Researcher: The target is a bacterial NUDIX hydrolase.

Target sequence: MYFNLFLKHKKNLIHYLIISISFKNIMKKPLYYYNQSAVIPFRRTENKTEVLLITSRKKKKWIIPKGIVEPDLLPSESAVKEAFEEAGVRGKISENSIGNYNQKKWGGLCNVKVYLMEVNVLFETWPEDFRDRKWVSIDDAPDQIDNQGLKKIITKLKSKHD

Starting minibinder: MNGQLRAFLERHPEEKALYEFLSEKEGYSEEEALEILKLDYAEETGKSPEEVDEYFAKLERMYREENQ

Modeller: All structures and outcomes here are computed by structure prediction, and none is measured in an experiment.

Researcher: What do the binder mutations L39F, Y41F and E44D do together?

Modeller: They are predicted to be helpful, and this mutant becomes the incumbent. In helix 3, position 39 moves its packing from target Tyr16 to Leu17, while position 41 stays against target Phe130 without its hydroxyl. The shorter Asp44 keeps the salt bridge to target Lys24 and adds one to Arg57, though binder Glu43 loses its bridge to target Lys58. No single mutation can take the credit.

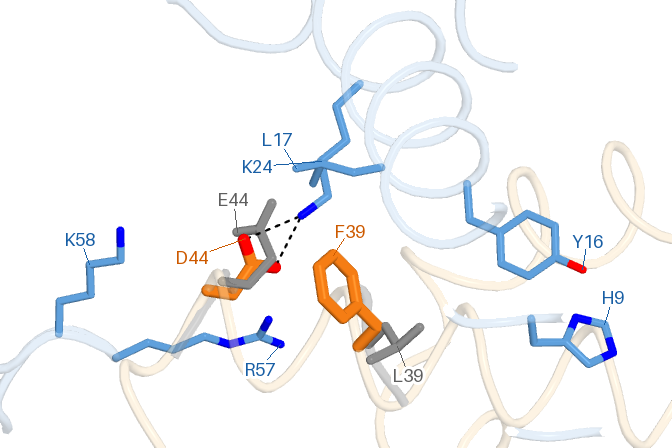
L39F and E44D near target Tyr16, Leu17, Lys24 and Arg57, with old side chains gray, new ones orange and target residues blue. The close-ups each come from a single predicted structure, whose polar contacts are dashed; only those that persist from model to model count as bonds in the text.

Researcher: What about K16N with L59V?

Modeller: That mutant scores below the incumbent. Neutral Asn16 in helix 2 gives up lysine's salt bridge to target Glu70 and only grazes Tyr33. In helix 4, valine loses leucine's packing against target Pro127. Either shortening could be responsible.

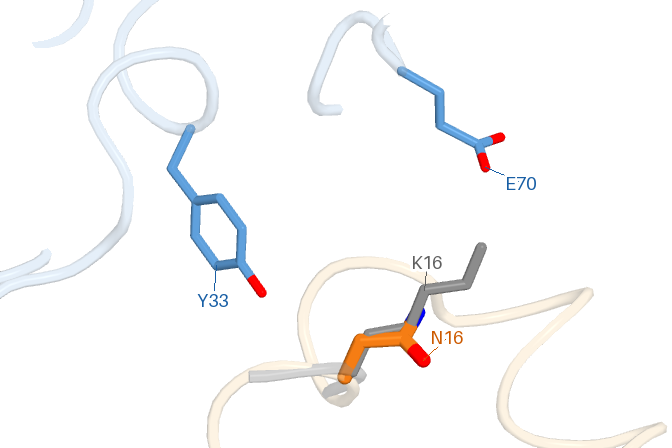
K16N with target Tyr33 and Glu70.

Researcher: And F21Y with E32K?

Modeller: The pair is superior by the score and is carried forward. Tyr21 in helix 2 keeps target Met27 but leaves Phe23, and position 32 swaps a glancing contact with target His9 for one with Tyr16. Those changes explain little. The gain may come from helix 3, where Ile36 now packs against target Ile19, and Phe39 against target Ser20.

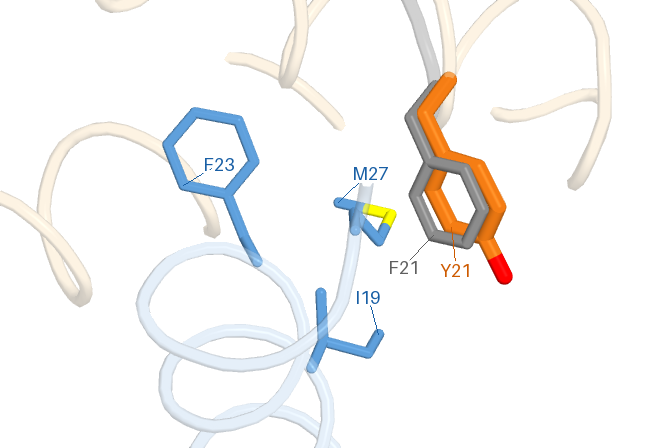
F21Y with target Ile19, Phe23 and Met27.

Researcher: How do E35D, P49E and M62F fare?

Modeller: They score far below the incumbent. Asp35 gains packing on target Tyr16, but Glu49 loses proline's contacts with target Phe3 and Leu7. The bulky Phe62 in helix 4 reaches beyond target Pro127 to Phe84 and Trp126. The pose shifts, breaking backbone hydrogen bonds to target Lys81 and Tyr33, so the added packing may come at the expense of the overall fit.

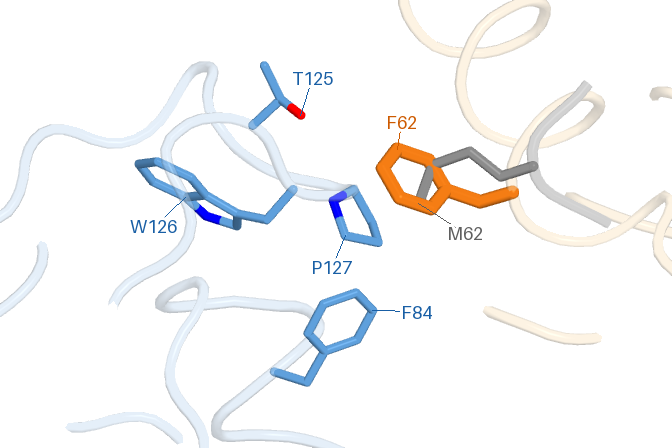
M62F with target Phe84, Trp126 and Pro127.

Researcher: What does A17V do alone?

Modeller: It is predicted to be harmful. Valine packs against target Phe23, Pro30 and Tyr33 as alanine does, but the backbone hydrogen bond to Tyr33 disappears. Binder Glu14 also loses target Trp106. A branched side chain probably crowds this part of helix 2.

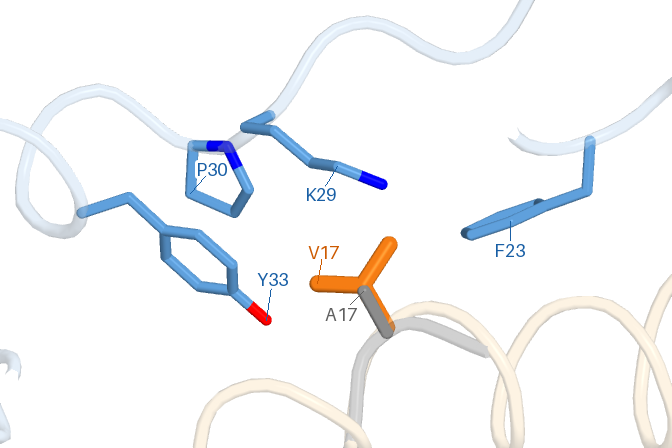
A17V with target Phe23, Pro30 and Tyr33.

Researcher: And R11Q, in helix 1?

Modeller: It is inferior by the score. Glutamine still lies against target Glu85 and Pro127 and adds a hydrogen bond to Glu128, but it cannot form arginine's salt bridge with Glu85. That suggests this acidic patch prefers a positive charge.

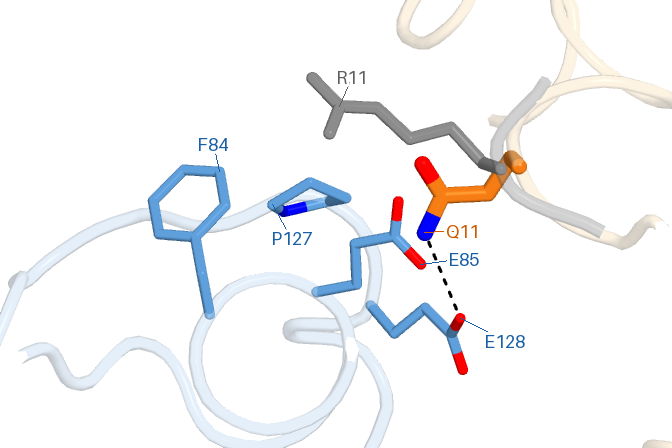
R11Q with target Glu85, Pro127 and Glu128.

Researcher: What happens with K38M and V52W?

Modeller: The predicted harm is large. Lys38 in helix 3 and Val52 in helix 4 both rest against target Phe3 in the incumbent, whereas the mutant cannot be placed reliably. Tryptophan may be too big for valine's space, but the lost lysine charge could also matter.

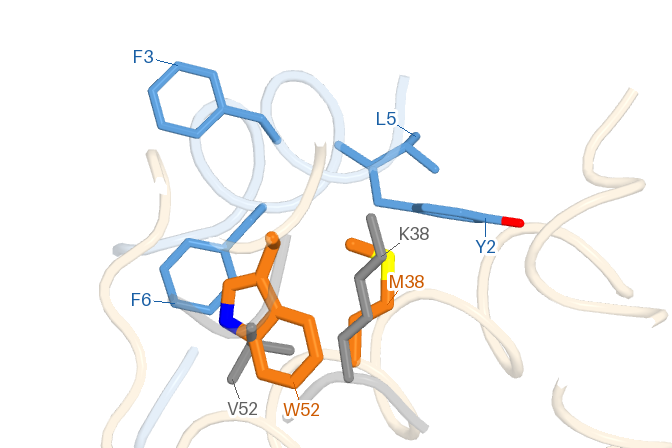
K38M and V52W with target Tyr2, Phe3, Leu5 and Phe6.

Researcher: Suppose F39L restores the original leucine, alongside E43M and K58I?

Modeller: The mutant falls far below the incumbent, with no dependable binding arrangement. It removes the Phe39 ring from a largely hydrophobic target surface including Leu13, Tyr16 and Leu17. It also removes binder Lys58, which hydrogen-bonds to the backbone of target Trp126 and Pro127 and pairs with Asp129; isoleucine's side chain can do neither. Glu43's backbone bond to the target's own Lys58 need not depend on its side chain, but the three effects cannot be separated.

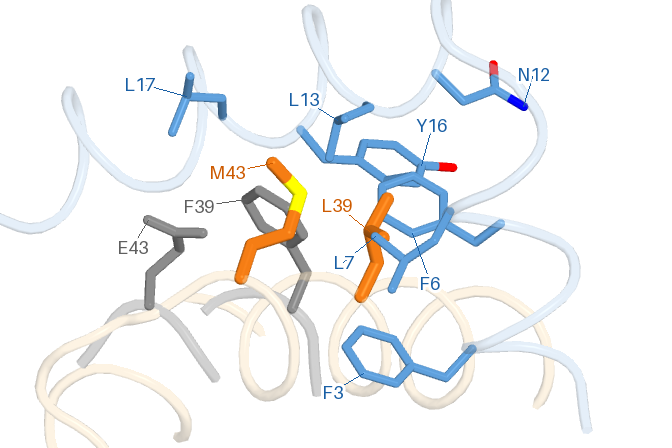
F39L and E43M laid onto the incumbent's pose, with target Phe3, Leu13, Tyr16 and Leu17.

Researcher: What about E10L with E50D?

Modeller: They are predicted to be harmless, with no real gain, so the incumbent stays. Position 10 in helix 1 bonds to target Lys81 through its backbone, which leucine also supplies. Asp50 loses only a faint contact with target Asn4.

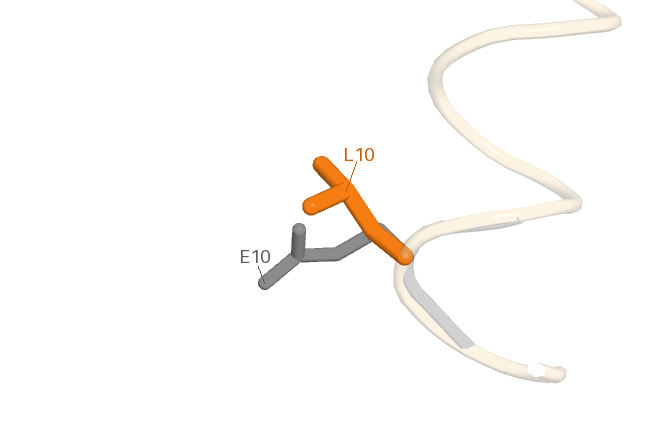
E10L, with no target residue near enough to draw.

Researcher: And K58E by itself?

Modeller: It is far inferior by the score, and its placement becomes uncertain. Glutamate cannot donate lysine's hydrogen bonds to the backbone of target Trp126 and Pro127, and it would likely repel Asp129. This lone mutation points to binder Lys58 as an anchor.

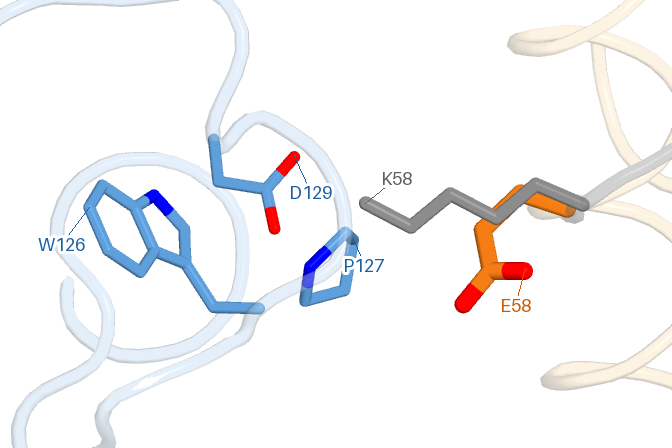
K58E with target Trp126, Pro127 and Asp129.

Researcher: What does K47M do, in the loop after helix 3?

Modeller: It is predicted to be helpful and joins the incumbent. Both residues pack against target Phe130, but uncharged methionine plausibly suits that ring better. Elsewhere, binder Glu14 gains a salt bridge to target Lys105, while binder Glu15 pairs with target Arg57 and binder Phe41 packs against it. Removing a positive charge near this basic patch may contribute.

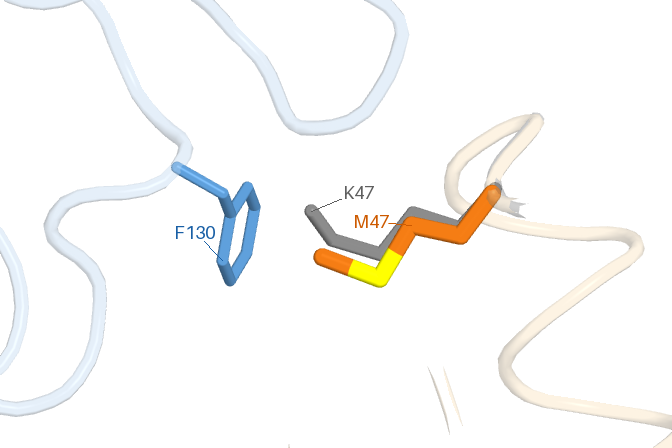
K47M with target Phe130.

Researcher: How about R11N, K32R and Y55E?

Modeller: Together they score far below the incumbent, and the pose moves. Asn11 hydrogen-bonds to target Glu128 but loses Glu85 and Pro127. Arg32 fails to keep the hydrogen bond that Lys32 now makes to target Tyr16. In helix 4, Glu55 loses tyrosine's packing on target Glu128 and brings negative charge close to Asp129. Each could contribute.

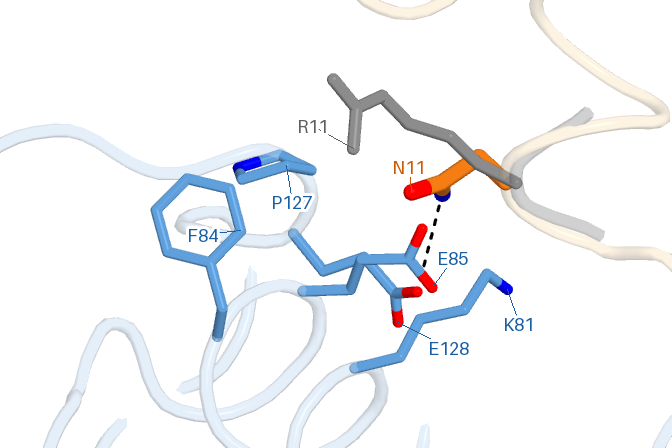
R11N with target Glu85, Pro127 and Glu128.

Researcher: And R11K combined with K58E?

Modeller: This is predicted to be very harmful, leaving no trustworthy pose. Lys11 retains the charge that pairs with target Glu85, but Glu58 again faces target Asp129 with a like charge. Since K58E alone does comparable damage, R11K cannot be judged.

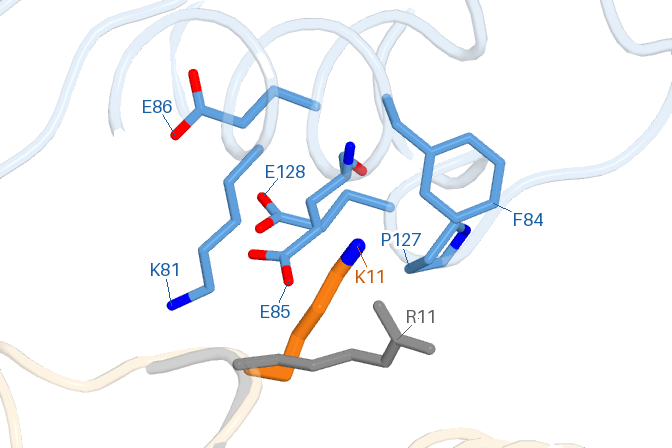
R11K laid onto the incumbent's pose, with target Glu85, Pro127 and Glu128.

Researcher: What do E15Y and A17S do in helix 2?

Modeller: The mutant is inferior by the score. Tyr15 forfeits the salt bridge to target Arg57 and only brushes it and Tyr33. Ser17 keeps alanine's contacts and adds a hydrogen bond to target Tyr33, so the lost charge is the likelier cause, though helix 1 also rearranges its contacts.

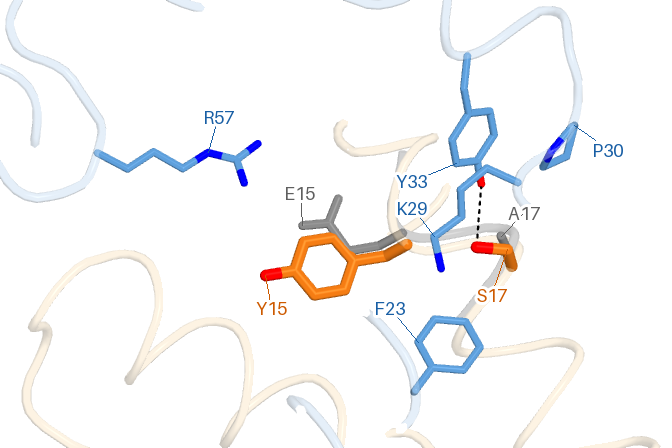
E15Y and A17S with target Phe23, Tyr33 and Arg57.

Researcher: And E10D?

Modeller: It is harmless in the prediction, scoring level with the incumbent, which stays. The backbone bond to target Lys81 survives, as with leucine, suggesting that this side chain matters little.

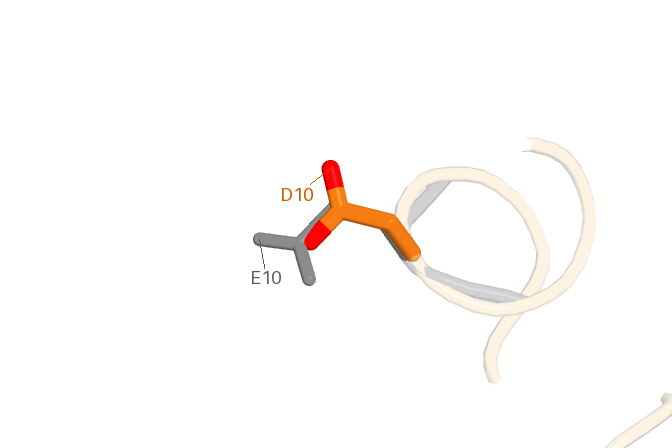
E10D, with no target residue in drawing range.

Researcher: What about K32A with M62Q?

Modeller: They score far below the incumbent. Alanine cannot hydrogen-bond to target Tyr16, and binder Leu22 and Ile36 both lose target Ile19. Gln62 still touches target Pro127, but a polar amide may suit that ring less than methionine does. Neither mutation is isolated.

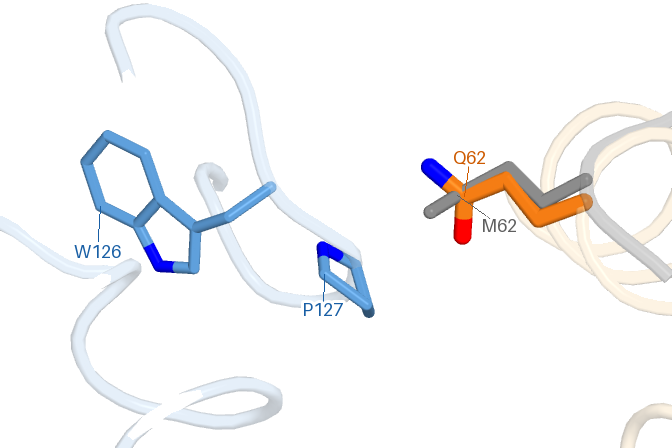
M62Q with target Trp126 and Pro127.

Researcher: And E14D, L22F and F41L?

Modeller: The combination is far inferior by the score. Asp14 keeps target Trp106 but loses the salt bridges to Arg57 and Lys105 and the backbone bond to Tyr33, perhaps because it is too short. Phe22 still meets target Ile19, while Leu41 loses target Phe130 and scarcely reaches Arg57. The blame may be shared.

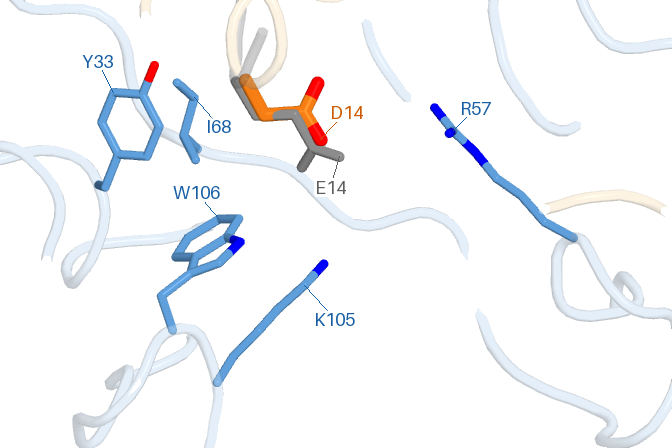
E14D with target Tyr33, Arg57, Lys105 and Trp106.

Researcher: Which design is best overall?

Modeller: The incumbent carrying F21Y, E32K, L39F, Y41F, E44D and K47M. It scores far above the start, with a confidently predicted interface.

Final sequence: MNGQLRAFLERHPEEKALYEYLSEKEGYSEEKALEILKFDFAEDTGMSPEEVDEYFAKLERMYREENQ

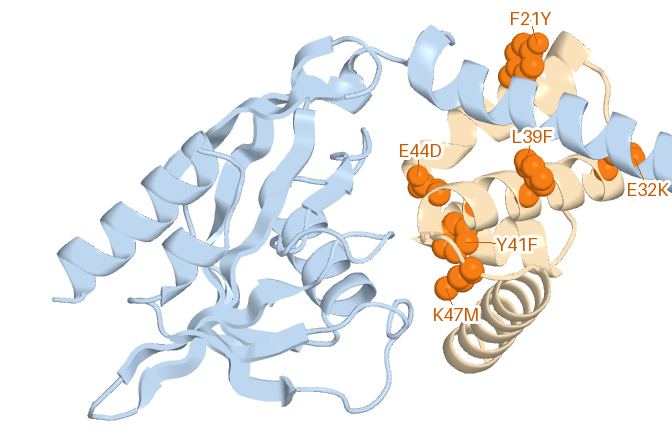
The final complex, with the target pale blue, the binder pale orange and side chains changed from the start as orange spheres.

Researcher: What does this target want from a binder?

Modeller: The predictions favor positive charge at binder Lys58 and Arg11, facing target Asp129 and Glu85, hydrophobic Met47 against target Phe130, and a small residue at binder position 17 beside target Tyr33. Single mutations support each of these.

Less directly, combined mutations favor acidic binder residues at 14, 15 and 44 around target Arg57, with Lys16 for target Glu70 and Lys32 for target Tyr16. They also favor binder Phe39 against the target helix bearing Leu13 and Leu17, Phe41 and Tyr55 against target Phe130, and Leu59 and Met62 against target Pro127.

Binder position 10 appears tolerant. The predictions argue against acids facing target Asp129, shortening side chains whose salt bridges depend on reach, and adding bulk at binder position 17 or, less certainly, 52 and 62.